Side-chain swaps in an antibody against a streptococcal bacteriocin

The target is a Streptococcus bacteriocin of the lactococcin 972 family.

Target sequence: MAVWVDGGQWNYGVGWSGNFGYSDYLHSTRSHTATVKDGNKFSKDRAEAEAWARASIFKFPPTGMEYFYGF

Starting antibody Fv, with each chain numbered sequentially: VH: EVQLVQSGAEVKKPGSSVKVSCKASGYTFTNAIFHWVRQAPGQGLEWIGEIDAKKGTTKYNQKFKDRATLTVDKSTSTAYMELSSLRSEDTAVYYCARIDLISTDDDDEVWGQGTLVTVSS VL: DIQMTQSPSSVSASVGDRVTITCKASQSVGNDLAWYQQKPGKSPKLLIYKAGNLESGVPSRFSDSGSGTDFTLTISSLQPEDFATYFCQQEYDTPYTFGGGTKVEIK

Backbone model:
């Protein structure tokens, strides 16, 4: 899934290999985050303006995950 | 800066209930997971459960499933832990901890100051 | 429940010493292990999360190693502010269990 949201590019979903979920967020002017949550587990990445924040969780099957971005 | 301020110490009789509050100040209350942990005097730490502040969904340590209730009040930015049918072995300091899922401005994990609950006859 | 066995239960050490604390899980927890510091009368403070990831603001003298079942926390050169009790915690499966603690005290 790829969407423009809150002034940034958010790419998220199940990876092509079918064994991970991902959340990538890029914002040109603000520090930002991307997060993937699977039940009790989460992965969160922080980035400065103009850099990708990239989070992922490896899981098979890669179902039932939640995806976030933030500032 | 996010801070968690817990309610004051309580003295309870066996068989009663206690409800401990954990008030969050900060940017985003609902994009967080609140954990509750206790520490009996001279003992280690014991996880009680967690609540997703946005969804209100909970998971409990099975040991506490029938006696513990975790809730949130979004309007007051407060998480609650209620423990019923208290026994002397429930005497402990009870902590809340908040994990931030989205913000850059908050520490990822912040703890309250703890609440001493004493259960005595 | 995943049992976390921590050793030693206490360490007597001097400023400048290298201190090593071990934590063993009863089954694999992958890298889902955290280390906490707790001073008397205070809440726990996160030092290391997801095995190998130092929390922001934590001095670089703290490090860890291990994965699966065997984990080690190392303080490379003990400072006065490091006298505390240290706990490991697995975050792999509920209930999220803690080790029994290691008290690091002044010699």
């Amino acid at each position: 899934m790829a969407v423009w949201v809150d002034g940034g590019q958010w790419n998220y979903g199940v990876g092509w290999s079918g064994n991970f979920g991902y959340s990538d967020y890029l914002h040109s002017t603000r520090s930002h985050t991307a997060t993937v949550k699977d039940g009790n587990k989460f992965s969160k990445d922080r980035a400065e303006a103009e850099a990708w924040a990239r989070a992922s969780i490896f899981k098979f099957p890669p179902t039932g995950m939640e995806y976030f971005y933030g500032f | 800066e996010v801070q968690l301020v817990q309610s004051g110490a309580e003295v309870k009789k066996p068989g009663s209930s206690v409800k401990v509050s954990c008030k969050a100040s900060g940017y985003t209350f609902t994009n967080a997971i609140f954990h509750w942990v206790r520490q009996a005097p001279g003992q280690g730490l014991e996880w009680i459960g967690e609540i997703d502040a946005k969804k209100g969904t909970t998971k409990y340590n099975q040991k506490f499933k029938d006696r513990a209730t975790l809730t949130v009040d979004k309007s007051t930015s407060t998480a609650y832990m209620e423990l019923s049918s208290l026994r002397s072995e429930d005497t402990a300091v009870y902590y809340c901890a908040r994990i931030d899922l989205i913000s850059t401005d908050d520490d990822d994990e912040v703890w309250g100051q703890g609440t001493l609950v004493t259960v005595s006859s | 429940d995943i049992q976390m066995t921590q050793s030693p239960s206490s360490v007597s050490a001097s400023v400048g010493d290298r201190v090593t604390i071990t934590c063993k899980a009863s089954q694999s927890v992958g890298n889902d292990l955290a280390w906490y510091q707790q001073k008397p009368g205070k809440s726990p403070k996160l030092l290391i999360y997801k095995a190998g990831n130092l929390e922001s603001g934590v001095p670089s003298r703290f490090s860890d190693s291990g994965s699966g079942t065997d984990f080690t926390l190392t303080i490379s050169s003990l400072q006065p502010e490091d006298f505390a009790t240290y706990f490991c915690q697995q975050e792999y499966d509920t209930p999220y269990t803690f080790g029994g603690g290691t008290k690091v005290e002044i010699k």

Every structure described here, and every gain, loss or neutral effect, is a computational estimate rather than a measurement.

The first mutant carries heavy I102V, in the CDR-H3 loop. The original isoleucine rests against target F68, and its backbone hydrogen-bonds to target T33. The predicted binding outcome, with the starting design as the point of comparison, is a gain. Valine keeps both contacts and also meets target Y69. It is branched and nonpolar like isoleucine but one carbon smaller, which may let the loop settle more closely onto the target's strands. This mutant becomes the template, the design on which further swaps are made.

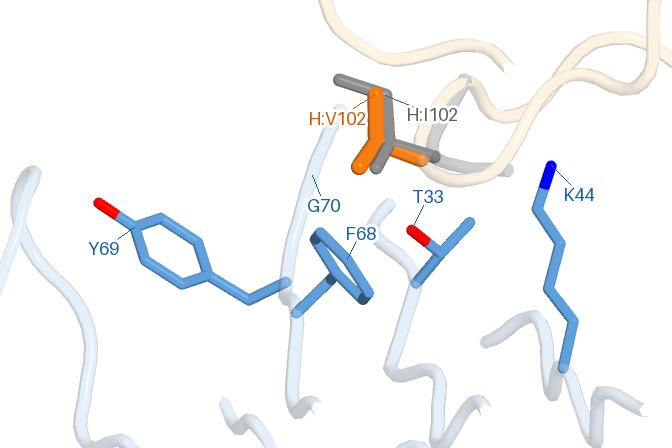
Heavy I102V is shown near target T33, F68 and Y69, with the old side chain in gray, the new one in orange and target residues in blue. Here and below, any dashes link polar atoms that lie close in one sampled model; the discussion ignores those that don't recur across predictions.

Heavy V102Q replaces that valine, which lies against target F68 and Y69, with a longer, polar side chain. On the prediction, I'd call it a loser for binding the target. The mutant cannot be placed on the target reliably, so its contacts are unknown. An amide beside these aromatic residues probably gives up water without finding good hydrogen-bond partners. Valine stays.

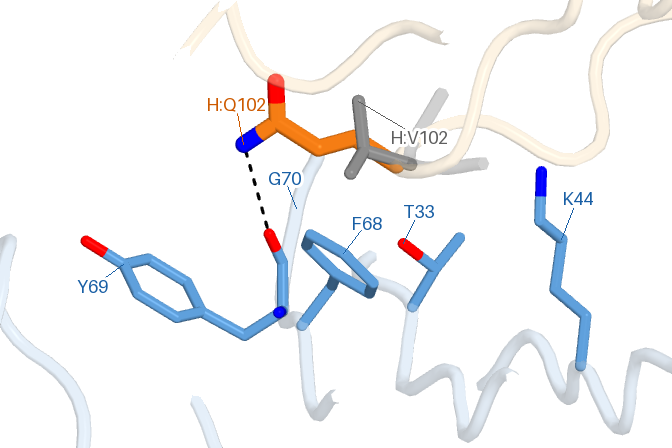
Heavy V102Q is shown with target T33, F68 and Y69.

Heavy K55E reverses the charge of a CDR-H2 lysine that forms a salt bridge with target E66. What the swap does to computed binding is leave it about as it is. The glutamate now sits near a like charge in E66, so the contacts alone would suggest a penalty. The pair may be exposed enough for water to screen both attraction and repulsion. The template keeps its lysine.

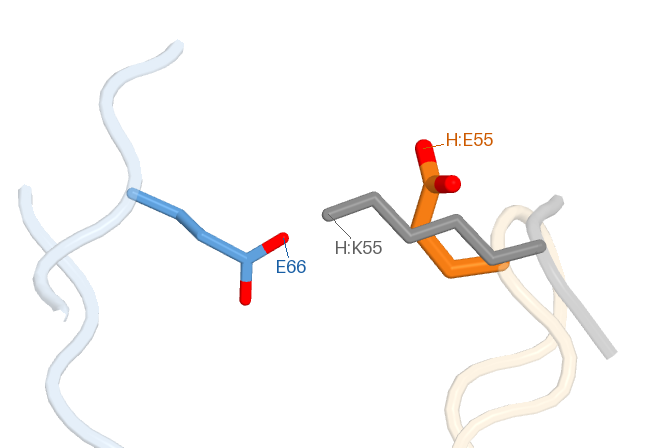
Heavy K55E is shown beside target E66.

Heavy V102F puts an aromatic ring in place of the valine that touches target T33, F68 and Y69. In terms of predicted binding, it is a long step backward from the template. No dependable model of the complex emerges, but the likely difficulty is bulk. Valine outperforms isoleucine, glutamine and phenylalanine, all of them larger, which suggests a tight space where nonpolar character is not enough.

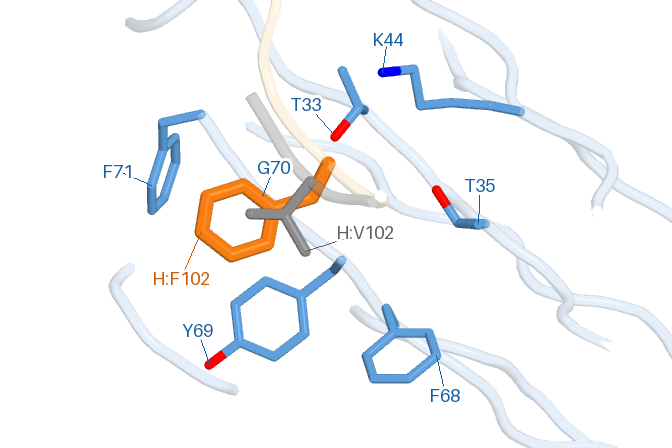
Heavy V102F is shown among target T33, T35, F68, Y69 and F71.

Heavy I99L/L101N alters two CDR-H3 residues that share target F42 as a packing partner. Heavy L101 also lies against target K37 and hydrogen-bonds through its backbone to target T35. The computed outcome, set against the template, is a large loss, and the binding geometry is left uncertain. Asparagine may cover the nonpolar surfaces of F42 and the K37 stem poorly, or the altered branching at heavy 99 may disturb the fit. This mutant alone cannot separate the two, and neither swap is kept.

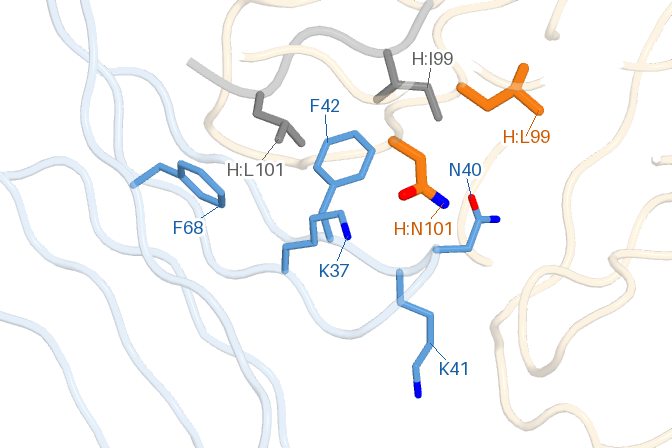
Heavy I99L/L101N is laid onto the template's pose, near target K37, F42 and F68.

Light E91D shortens an acidic CDR-L3 residue that only grazes target N40 and K41. I'd call it neutral for predicted binding. The aspartate still brushes N40, and a marginal contact with its charge preserved presumably has little to gain or lose. The template is unchanged.

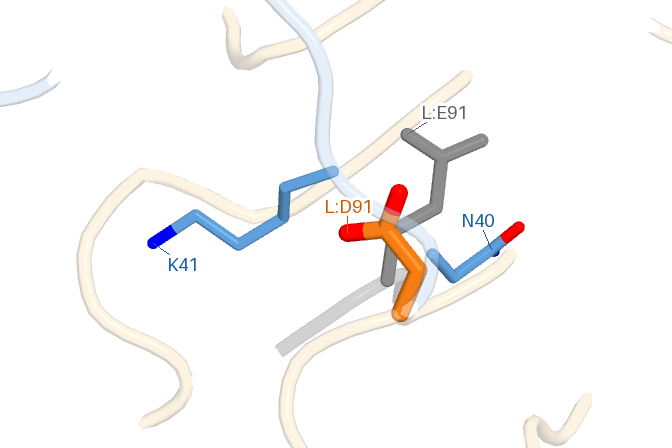
Light E91D is shown with target N40 and K41.

Heavy D100T removes a negative charge from CDR-H3, where the aspartate holds target K44 by a salt bridge and a backbone hydrogen bond. The swap is predicted to weaken binding greatly, and it yields no trustworthy structure. Threonine cannot offset the lysine's charge, and its branch close to the backbone could also reshape the loop. Either effect might account for the loss, and the swap is discarded.

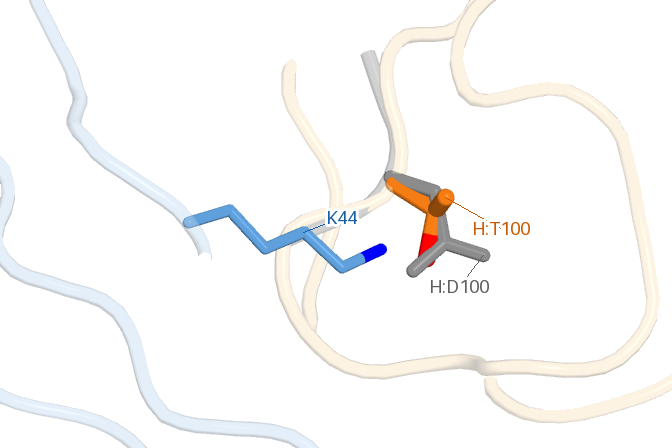
Heavy D100T is shown beside target K44.

The next mutant is heavy V102I/light Y96F. It restores isoleucine in place of the valine against target F68 and Y69, and it takes the hydroxyl from a CDR-L3 tyrosine that leans on target N40 and hydrogen-bonds to that residue's backbone. In terms of modelled binding, the pair falls far behind the template, and its contacts cannot be assigned with confidence. Undoing the valine swap probably explains some of the drop. The size of the loss hints that the hydroxyl matters too, though light Y96F is not tested alone. Neither swap is carried forward.

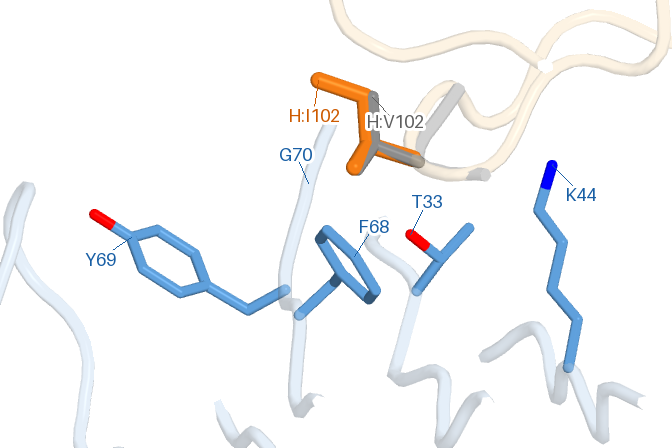
Heavy V102I is shown near target T33, F68 and Y69.

Heavy I99L now appears by itself, changing the isoleucine that rests on target F42. The predicted binding outcome, compared with the template, is a wash. Leucine covers F42 as well, so this contact seems tolerant of branching. By inference, the large loss from heavy I99L/L101N comes mainly from putting asparagine at heavy 101. The template retains isoleucine.

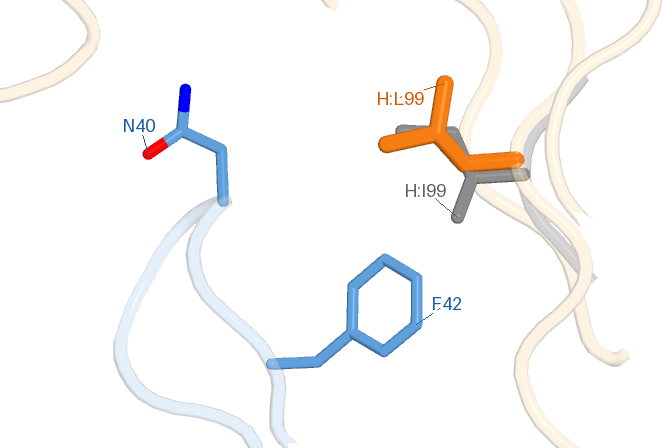
Heavy I99L is shown with target N40 and F42.

Heavy T104Y enlarges a CDR-H3 residue that nestles against target S31, H32, T33 and F71. The threonine's backbone hydrogen-bonds to target R46 and to the backbone of F71. Going by the prediction, I'd call this swap a winner for binding the target. Tyrosine preserves those hydrogen bonds and the packing against S31, H32 and T33, although packing against F71 drops out of this model. It also lies against R46 and forms a hydrogen bond with target E48. There appears to be room here for a ring, which offers a broad face to the arginine and carries a hydroxyl out to the glutamate. This mutant becomes the template.

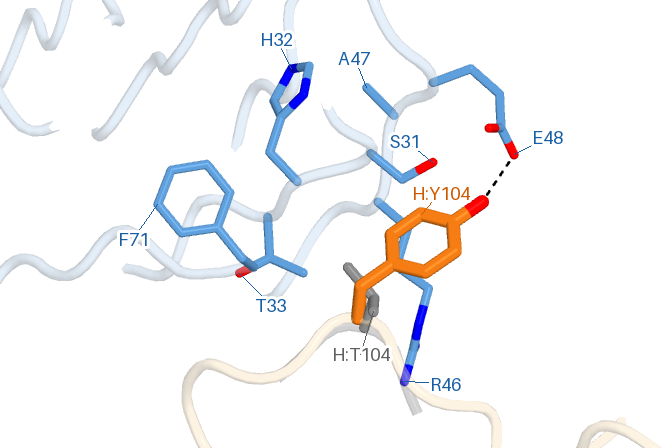
Heavy T104Y is shown among target S31, H32, T33, R46, E48 and F71.

Light Y92E places an acid in CDR-L3, replacing a tyrosine whose backbone hydrogen-bonds to target K41. The swap leaves expected binding much as it is. The glutamate forms a salt bridge with K41 in place of the earlier bond. Trading one polar contact for another may bring little, since charged groups must shed some water to pair. Tyrosine remains in the template.

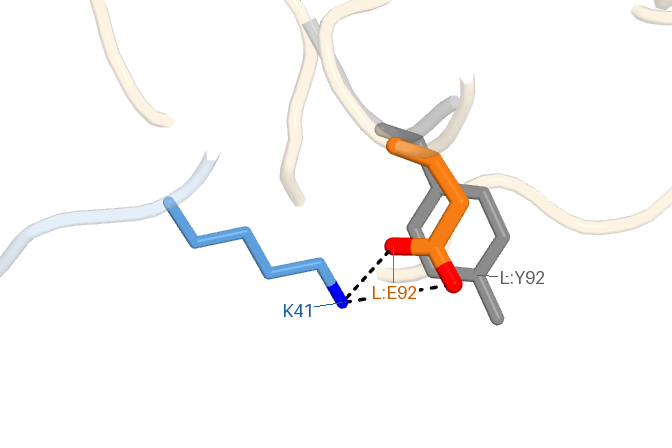
Light Y92E is shown beside target K41.

Heavy N31L puts a nonpolar side chain in CDR-H1, where the asparagine makes only glancing contact with target F68. In terms of computed binding, it is neither a gain nor a loss relative to the template. Leucine does settle against F68, but perhaps buries too little surface at the rim of the site to matter. The swap is not adopted.

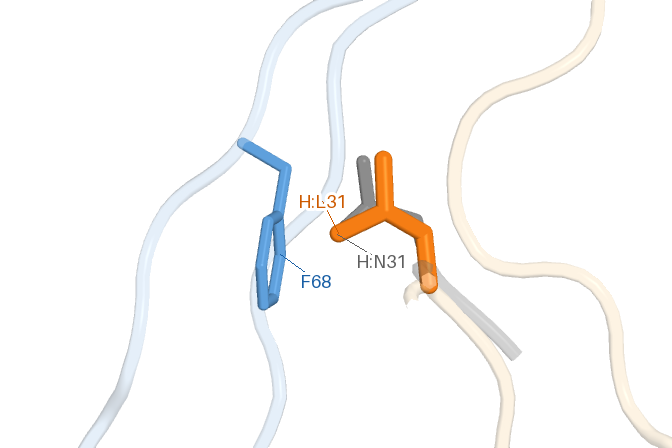
Heavy N31L is shown beside target F68.

Heavy D100E/D105S changes two CDR-H3 aspartates. Heavy D100 has the salt bridge and backbone hydrogen bond to target K44, while heavy D105 has no lasting contact with the target. With the template as the point of comparison, the predicted binding outcome is a gain. Glutamate keeps the backbone bond to K44 but not the salt bridge, and the serine's backbone hydrogen-bonds to target R46.

Other contacts shift as well. Heavy D108 comes to rest against target K44, heavy I33 moves from target K37 to N40, and heavy L101 loses a contact with target F68. A like-charge approach between heavy D52 and target E66 disappears, while another arises between heavy K55 and target K37. The benefit may come from this general resettling, and neither swap can be credited alone. The salt bridge at heavy 100 appears dispensable here, so the earlier threonine may have suffered more from its shape or from lacking a charge near K44. Both swaps enter the template.

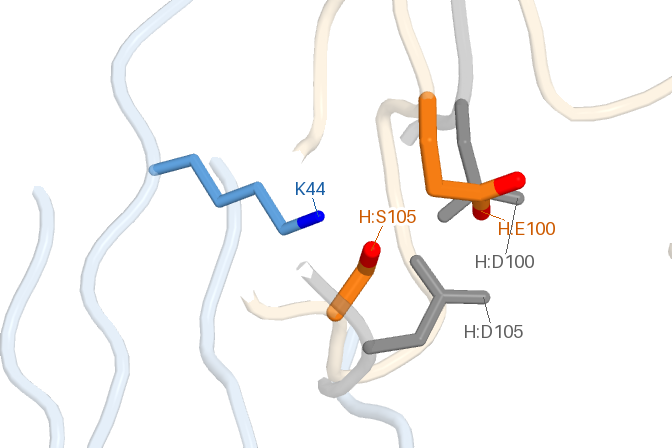
Heavy D100E/D105S is shown with target K44.

Light Y92L substitutes leucine for the tyrosine whose backbone bonds to target K41. I'd call it neutral for binding, as modelled. Leucine scarcely reaches K41, and elsewhere heavy D106 takes over from heavy D108 as the salt-bridge partner of target R46. With aromatic, acidic and aliphatic residues all faring alike, the side chain at light 92 probably contributes little. The template stays as it is.

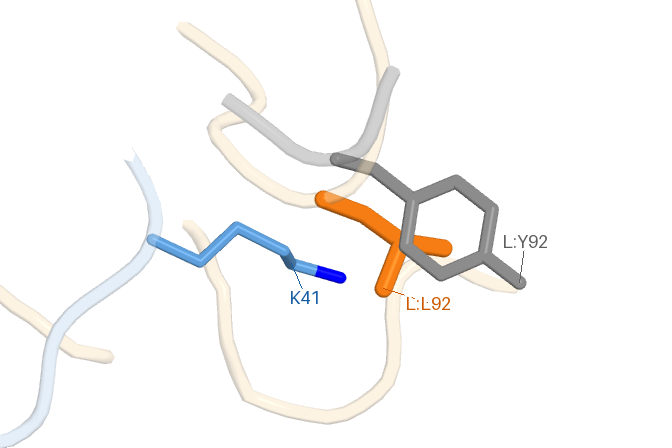
Light Y92L is shown beside target K41.

Heavy E50Y/S103Y introduces two tyrosines. Heavy E50, in CDR-H2, touches and hydrogen-bonds to target N40, and the backbone of heavy S103, in CDR-H3, bonds to target K44. What the pair does to predicted binding is weaken it severely. No convincing bound arrangement is found. Either ring could crowd the interface, and the glutamate's bond to N40 may be missed, but the blame cannot be divided. Both swaps are dropped.

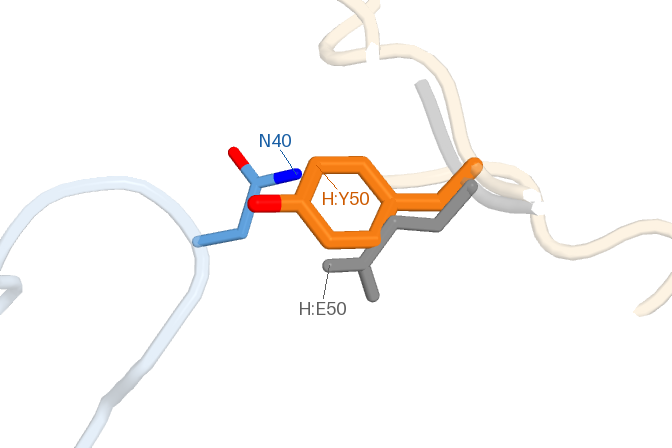
Heavy E50Y is laid onto the template's pose, beside target N40.

Heavy I99V trims a carbon from the isoleucine against target F42. In terms of predicted binding, it stands about level with the template. Valine still reaches F42, as leucine does, which suggests that any of these three aliphatic side chains supplies enough surface. Isoleucine is retained.

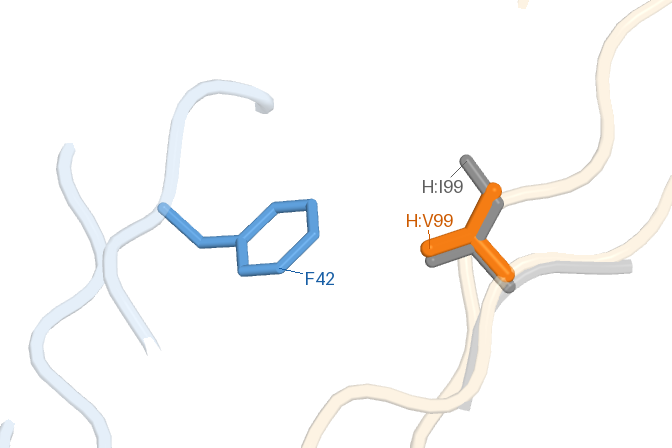
Heavy I99V is shown beside target F42.

Heavy L101Q/S103I replaces the leucine that contacts target T35, K37 and F42, together with the serine whose backbone bonds to target K44. The computed binding outcome, against the template, is a large loss, with no reliable structure to inspect. A polar amide at heavy 101 echoes the earlier asparagine, while a larger residue at heavy 103 echoes the tyrosine tried there. Either or both could be responsible, and neither is kept.

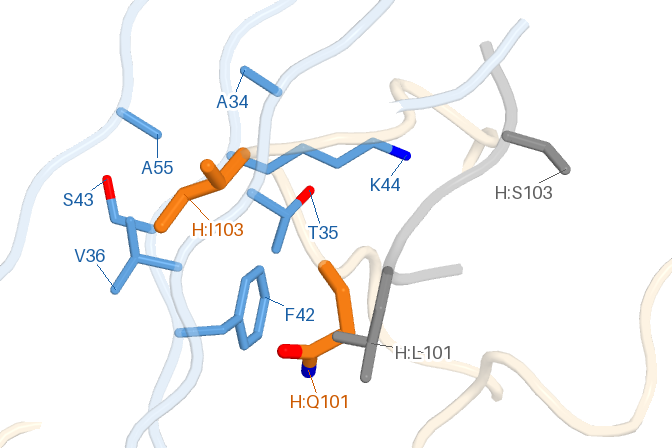
Heavy L101Q/S103I is laid onto the template's pose, near target T35, F42 and K44.

The best design overall carries heavy D100E/I102V/T104Y/D105S, with the light chain unchanged. It is predicted to bind far better than the starting antibody, and its modelled interface is of moderate confidence.

Final sequence: VH: EVQLVQSGAEVKKPGSSVKVSCKASGYTFTNAIFHWVRQAPGQGLEWIGEIDAKKGTTKYNQKFKDRATLTVDKSTSTAYMELSSLRSEDTAVYYCARIELVSYSDDDEVWGQGTLVTVSS VL: DIQMTQSPSSVSASVGDRVTITCKASQSVGNDLAWYQQKPGKSPKLLIYKAGNLESGVPSRFSDSGSGTDFTLTISSLQPEDFATYFCQQEYDTPYTFGGGTKVEIK

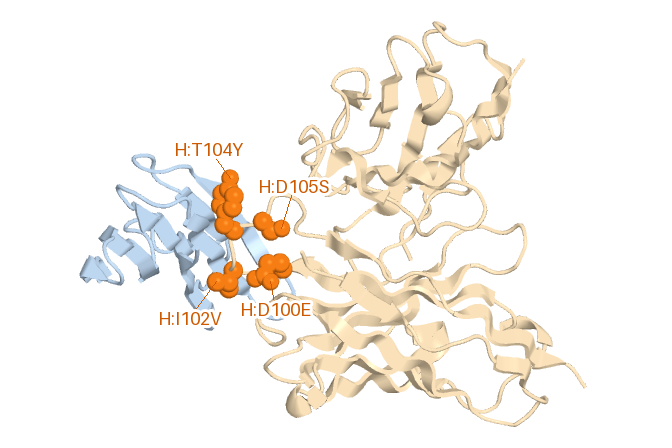
The whole final complex is shown with the target in pale blue, the binder in pale orange and the side chains that differ from the start as orange spheres.

For this target, the predictions favor an interface carried by CDR-H3, with a nonpolar center fitted to the target's strands. Heavy 99 accepts isoleucine, leucine or valine against target F42. Heavy 101 appears to need a nonpolar residue such as leucine against target K37 and F42, and heavy 102 does best with a compact valine beside target F68. Bulk is rewarded at heavy 104, where tyrosine reaches target R46 and E48. Around the basic target residues K44 and R46, the favored design pairs glutamate at heavy 100 with serine at heavy 105, and it keeps the salt bridges of heavy D108, a position left untested.

The predictions disfavor larger residues at heavy 102, polar amides at heavy 101 and threonine at heavy 100. They also suggest preserving the small serine at heavy 103, along with heavy E50 and light Y96 near target N40, although that evidence comes only from paired swaps. The changes tried at heavy 31 and 55 and light 91 and 92 make little difference, even when they add or remove a salt bridge. The predicted gains all come from adjusting side chains along CDR-H3 while its backbone hydrogen bonds to the target stay in place.